An antibody Fv against a helical surface of TANGO1

The binder covers a helical surface of the transport and Golgi organization protein 1 homolog (TANGO1) from Polyodon spathula, where charged side chains lie among small hydrophobic patches. All structures and binding effects described here are inferred by computation, not observed in experiments.

Target: LLKEARSWEEQYRELSEQMKTLQKSQKDSEDTIACKDNEIKVLSDCITELRQLETEAKCETVELQKGDAKSNEETQGKKNDAMKNKIKQMTDVSRIKTTLTIVEGERDRYKAKLLAEENSRHQLEGSLYICSC

Starting heavy chain (HC) and light chain (LC): VH: EVQLQESGPSLVKPSQTLSLTCSVTGDLFRLLGLSWIRKFPGNKLEYMGYIGLAGRSGYHPSLKSRISITRDTSKNQHYLQLSSVTTEDTATYYCANKQLVYWGEGTLVTVSA VL: DIVLTQSPATLSVTPGDSVSLSCRASQSIRPFLHWYQQKSHESPRLLIKYKNQLVSGIPSRFSGSGSGTDFTLSINSVETEDFGMYFCQQSQSSFPTFGGGTKLEIK

Backbone model:
Amino acid sequence: LLKEARSWEEQYRELSEQMKTLQKSQKDSEDTIACKDNEIKVLSDCITELRQLETEAKCETVELQKGDAKSNEETQGKKNDAMKNKIKQMTDVSRIKTTLTIVEGERDRYKAKLLAEENSRHQLEGSLYICSC
Amino acid sequence: EVQLQESGPSLVKPSQTLSLTCSVTGDLFRLLGLSWIRKFPGNKLEYMGYIGLAGRSGYHPSLKSRISITRDTSKNQHYLQLSSVTTEDTATYYCANKQLVYWGEGTLVTVSA
Amino acid sequence: DIVLTQSPATLSVTPGDSVSLSCRASQSIRPFLHWYQQKSHESPRLLIKYKNQLVSGIPSRFSGSGSGTDFTLSINSVETEDFGMYFCQQSQSSFPTFGGGTKLEIK
């Protein structure tokens, strides 16, 4: 009886330390998810800003194509500038989308880790309940 | 690689407009917008405002009535204008990306008669 | 604005000592706390982002910890190049704010 009581007390202490370690890991996972969500928001906002700029460039290009009787050289110069801006925007959007995909993947990995930690915590809570006297 | 460099006058008289330029070189994608920060004597840092990738600016409310942040994308230059300066505007001025990871070297601006 | 209070204002140490610098926020900023080093006549250098993420190229003797409102920058075995100013910065609000700084100086 005394030997069994000491064994139960040692188990309780060990499970309690495992619970503390798991709670810290859950907190770190939650913080990492918050960081990734913030990065995703920043990148998504940048894509939205670039799409707004693309819309404004399309309106400007349409006005250039409606062009007056001005010289062909002036009209061609404005078309060249609009094309340069569009190519730059498409490159910037592509780079941002690539980074966004990577960050979303990382965030999802930590969400899966947090779910696994939640399941482990429920198991430990059950074990601690049984061990409590 | 991203490099930022502030330039402009080091001495400005009270009531004048302080004008600074930030020249940007390297991969502009990593900037995702540009910010201006100043460091007062005594090591106090103050965030002044930003300009986003699409060219929209946001300003700290305490400066909103006298600050302007603009850019010229063809020159890869960003501009800070602070009007009606006083001796309390004496500081080292920095430009940085919006995430505050890449900083310029800073330029000391003294406001003195 | 979110106020960041750094302590101590000055910390005098001998190379080889281990130190901890404190940053306290006036409200919870979750993990959105960042640490910078600034040496004389240089620009700020990002050391730690998001509470405890060491920036690439920063020596592993630097680490960050804390949560919510209380954050700590730790330097294990201070080296001579580590002396200078240290600032914390929050990114929770639309306009970041900085702490008043801690000066790390040689004893």

Numbering is sequential along each chain. Initially, the HC loops reach target Cys46, Glu49, Leu50, Glu56, Arg95 and Ile96, while the LC covers target Asp31, Ala34, Cys35 and Asn38.

The first variant combines HC Leu32Asn, LC Arg30Gly and LC Tyr50Asn, and predicted affinity is higher. HC Asn32 still meets target Cys46, and LC position 30 makes no stable contact either way. LC Asn50 stays against target Cys35 but lacks the tyrosine's hydrogen bond to target Asn38. HC Leu53 and LC Phe32 gain packing against target Glu49 and Cys35, respectively. Smaller residues may let the loops settle, though no change can be credited alone. All three are kept.

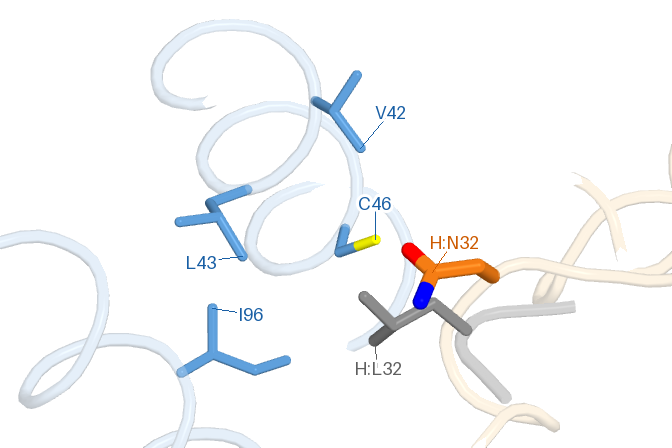
HC Leu32Asn near target Val42, Leu43, Cys46 and Ile96, with the old side chain gray, the new one orange and target residues blue. Here and below, any dashes link polar atoms that lie close in one sampled model; the text follows the consensus of the predictions, so the two can differ.

HC Arg30Met is predicted to be neutral. Neither side chain holds a contact with the target in this setting, and the arginine stays.

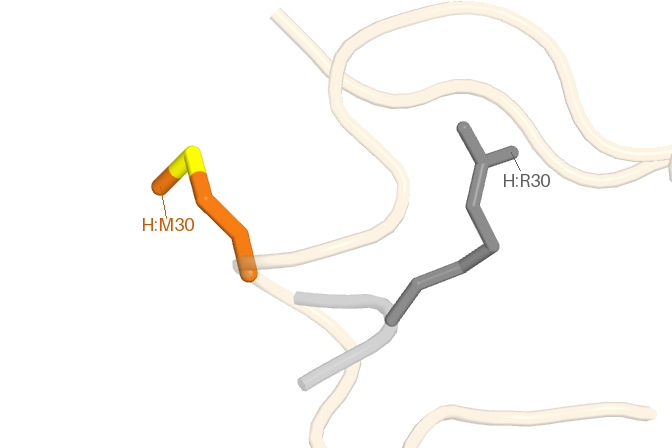
HC Arg30Met, with the old binder laid onto the new pose and no target residue close enough to draw.

HC Leu28Tyr is predicted to be beneficial. Neither residue engages the target, but neighboring HC Phe29 gains target Leu50 and Leu53, while HC Leu53 loses target Cys46 and HC Ala54 loses its packing against target Glu49. The effect is probably indirect, through the shape of the loop. HC Tyr28 joins the best design so far.

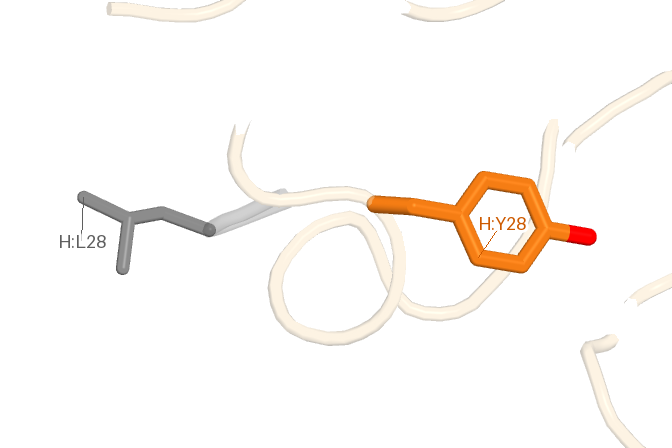
HC Leu28Tyr, with the old binder laid onto the new pose and no target residue within drawing range.

With LC Asn52Asp, predicted affinity is essentially unchanged. Both the amide and the acid lack lasting target contacts, so the added charge seems to matter little. It is not adopted.

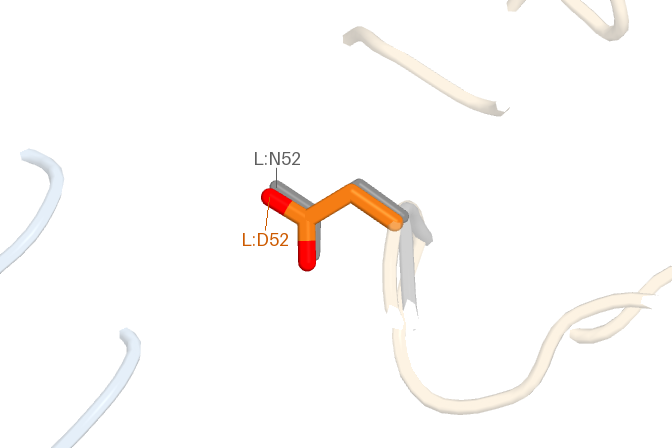
LC Asn52Asp, with no target residue near enough to show.

LC Pro31Arg is predicted to be deleterious. The proline sits against target Asp31, Ala34 and Cys35. Arginine could in principle pair with that aspartate, but it finds no stable partner and the binder adopts a different pose. A compact ring appears to suit this patch better, so proline remains.

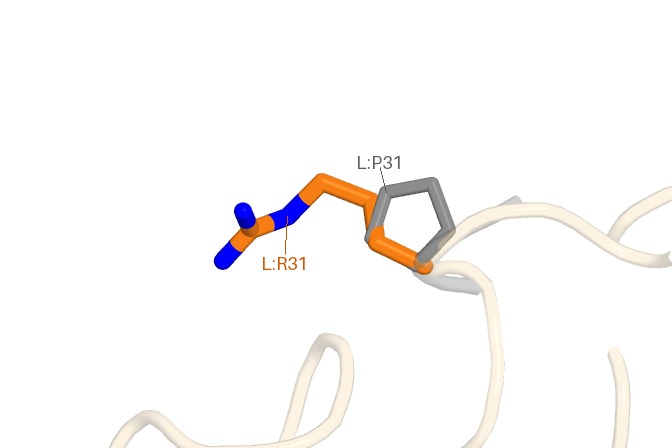
LC Pro31Arg, with the old binder laid onto the new pose and no target residue close enough to draw.

Together, HC Tyr28Leu, Arg30Met and Gly52Tyr are predicted to be tolerated, with no clear gain. In the best design so far, HC Arg30 lies against the like-charged target Arg95; methionine removes that charge and only grazes the residue. HC Tyr52 rests on target Glu49, which glycine hardly reaches, and HC Asp27 gains a salt bridge to target Arg95. However, HC Leu53 loses its backbone hydrogen bond to target Glu49. Gains may be offset by this loss and by giving up HC Tyr28. None is kept.

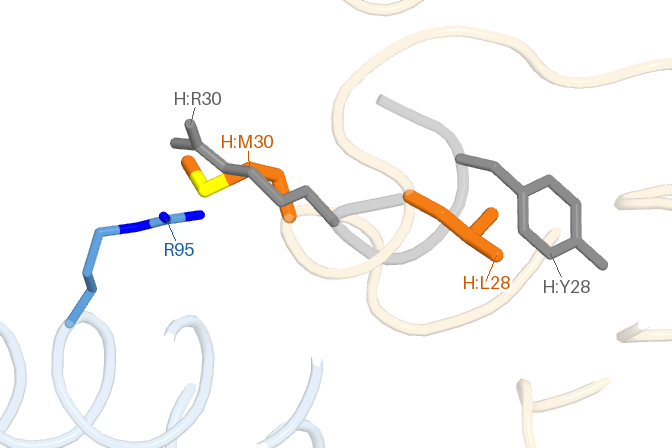
HC Arg30Met and Tyr28Leu, with target Arg95.

For HC Arg30Leu, HC Asn32Leu and LC Asn50Tyr combined, predicted affinity is lower. HC Leu30 leaves target Arg95, HC Leu32 reaches target Leu43 and Ile96 as well as Cys46, and LC Tyr50 meets target Cys35 without its original hydrogen bond. The pose shifts, moving HC Phe29 from target Leu50 and Leu53 to Arg95 and Ile96. The extra hydrophobic contacts do not explain the decline, but the result is consistent with a preference for one or both asparagines, which stay.

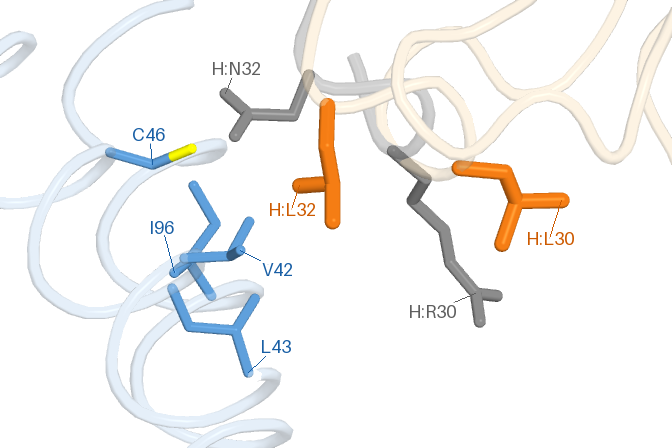
HC Asn32Leu and Arg30Leu near target Val42, Leu43, Cys46 and Ile96, with the old binder laid onto the new pose.

The combination of HC Arg30Met, Leu34Trp and Gly52Tyr is predicted to be advantageous. HC Met30 trades the like-charge contact with target Arg95 for packing against target Leu43 and Thr99, a good match for a flexible nonpolar chain. HC Tyr52 spans target Asp45 and Glu49, and HC Phe29 moves from target Leu50 and Leu53 to Asp92, Arg95 and Ile96. HC position 34 has no stable target contact before or after. Since the same methionine and tyrosine brought no net gain earlier, HC Tyr28, Trp34 or both may help position them. All three changes carry forward.

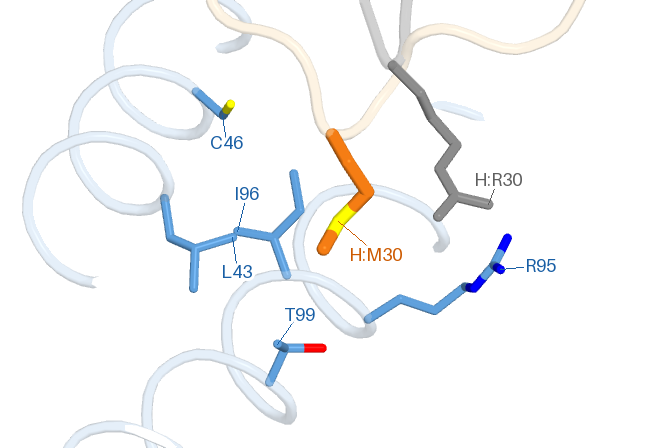
HC Arg30Met with target Leu43, Cys46, Arg95, Ile96 and Thr99.

HC Ala54Trp is predicted to be severely damaging. Alanine fits against target Gln52 and Leu53, and its backbone hydrogen-bonds to target Glu49. Tryptophan touches target Glu49 and Gln52 but loses that bond and the leucine contact. The salt bridge from HC Arg71 to target Glu56 also goes, as do the contacts of HC Asn32 with target Asp45 and HC Gln99 with target Val42. The large ring probably pushes the HC away from the helix. Alanine is retained.

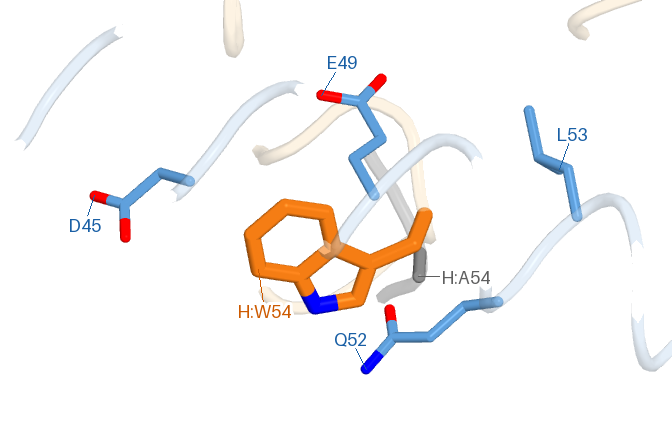
HC Ala54Trp with target Asp45, Glu49, Gln52 and Leu53.

With HC Met30Ser, Leu31Ala and Tyr52Gly, predicted affinity is lower. Serine gives up target Leu43 and Thr99, alanine loses a faint contact with target Cys46, and glycine leaves target Asp45 and only brushes Glu49. These shorter residues probably leave the interface underfilled, and the variant is set aside.

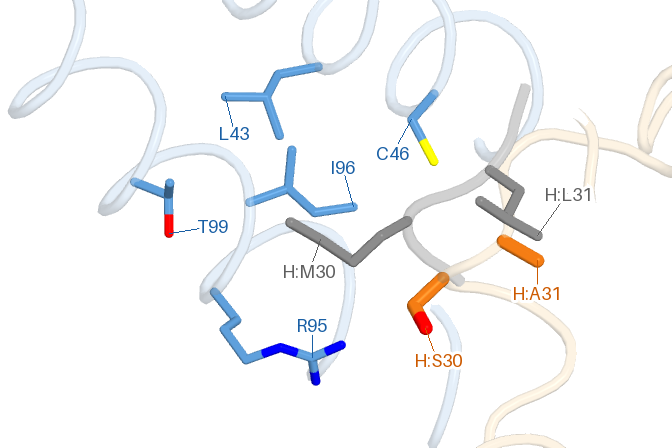
HC Met30Ser and Leu31Ala with target Leu43, Cys46, Arg95, Ile96 and Thr99.

LC Pro31Leu is predicted to be deleterious. Leucine keeps target Asp31 and Cys35 but misses Ala34. LC Phe32 loses target Cys35, and LC Lys51 comes near the like-charged target Lys27. Proline's shape and rigidity seem to matter beyond hydrophobicity, and it stays.

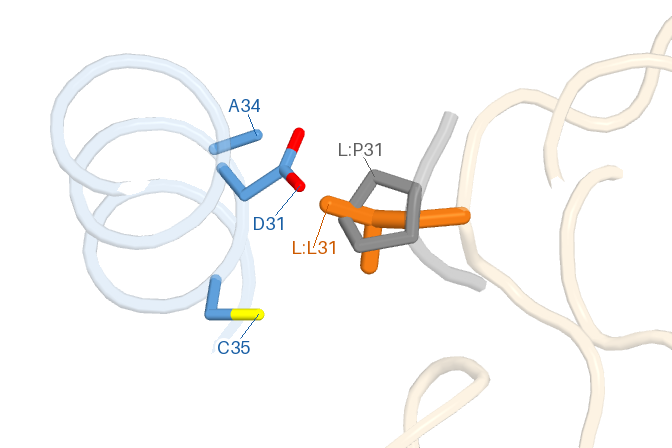
LC Pro31Leu with target Asp31, Ala34 and Cys35.

When HC Leu31Phe, LC Pro31Asn and LC Gln53Met are combined, predicted affinity is far lower. HC Leu31 and LC Gln53 only skim target Cys46 and Cys35, respectively, whereas the proline is well seated. The variant yields no reliable pose, so its contacts cannot be read, though losing the proline is a plausible contributor. It is dropped.

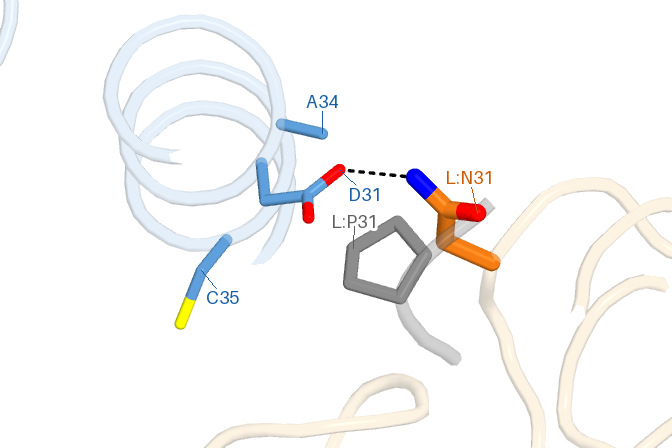
LC Pro31Asn with target Asp31, Ala34 and Cys35.

HC Asp27Leu, HC Gln99Gly and LC Phe32Asp together are predicted to be highly damaging. The original residues respectively graze target Lys88, rest on target Val42, and cover target Ala34, Cys35 and Asn38. The modelled placement is again too uncertain to interpret. Replacing an aromatic ring with a charge over a largely nonpolar patch may be costly, but that change is not isolated. None is adopted.

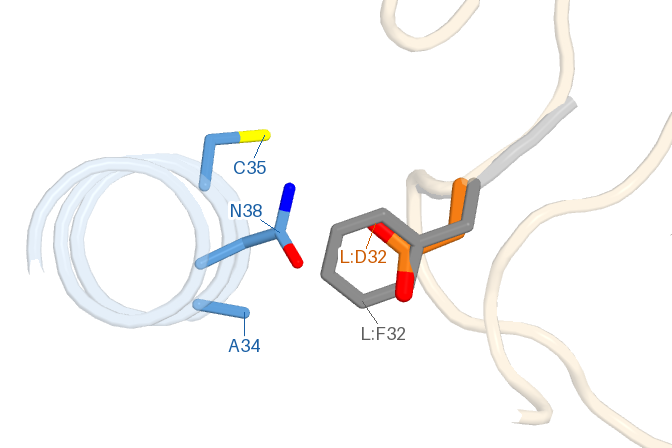
LC Phe32Asp with target Ala34, Cys35 and Asn38, the variant laid onto the earlier design's pose.

For HC Met30Arg, HC Tyr52His and LC Pro31Ile, predicted affinity is much lower. Arginine returns beside the positive target Arg95, histidine keeps target Glu49 but loses Asp45, and isoleucine misses target Ala34. HC Phe29 also leaves target Asp92, Arg95 and Ile96. A new salt bridge from HC Arg56 to target Glu49 apparently cannot compensate, and these changes are discarded.

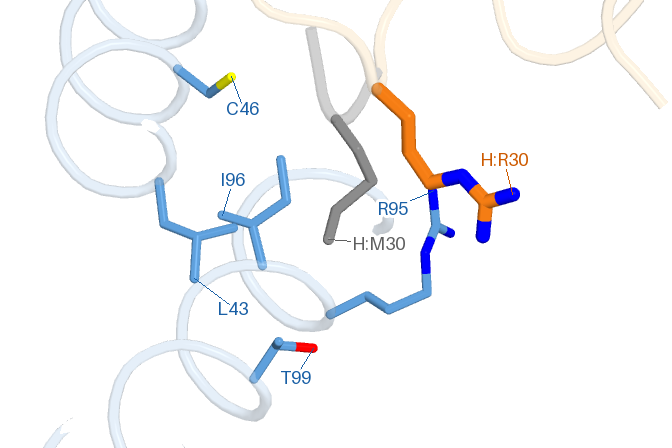
HC Met30Arg with target Leu43, Cys46, Arg95, Ile96 and Thr99.

The best design overall carries HC Leu28Tyr, Arg30Met, Leu32Asn, Leu34Trp and Gly52Tyr, with LC Arg30Gly and Tyr50Asn. Its predicted affinity is far higher than at the start, and its interface is modelled with confidence.

Final sequences: VH: EVQLQESGPSLVKPSQTLSLTCSVTGDYFMLNGWSWIRKFPGNKLEYMGYIYLAGRSGYHPSLKSRISITRDTSKNQHYLQLSSVTTEDTATYYCANKQLVYWGEGTLVTVSA VL: DIVLTQSPATLSVTPGDSVSLSCRASQSIGPFLHWYQQKSHESPRLLIKNKNQLVSGIPSRFSGSGSGTDFTLSINSVETEDFGMYFCQQSQSSFPTFGGGTKLEIK

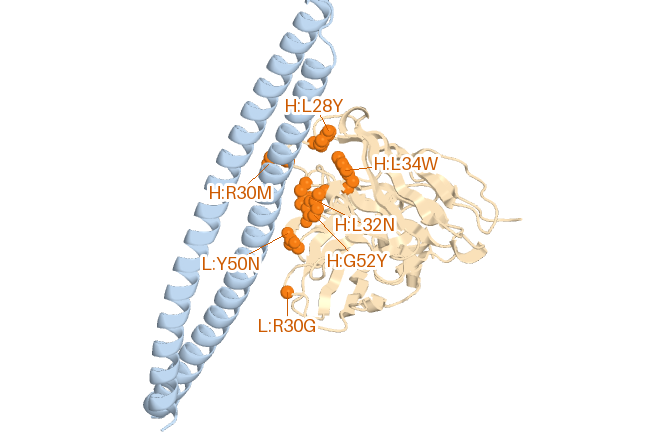
The final complex, with the target pale blue, the binder pale orange and side chains that differ from the start as orange spheres.

On this target, the predictions favor nonpolar side chains on the patch around Leu43, Ile96 and Thr99, supplied by HC Phe29 and Met30. Along the acidic stretch they favor HC Asn32 hydrogen-bonding to target Asp45, a tyrosine at HC 52, and a small residue at HC 54, which lets the backbone of HC 53 and 54 bond to target Glu49. HC Tyr28, and possibly Trp34, appear to help indirectly.

The target's Ala34 and Cys35 patch is best served in the models by LC Pro31 and Phe32, with LC Asn50 alongside. Salt bridges from LC Lys51 to target Asp31 and HC Arg71 to target Glu56 flank the site. The predictions argue against bulk at HC 54, replacing LC Pro31, shrinking HC 30 and 52 together and, less certainly, placing a positive charge beside target Arg95.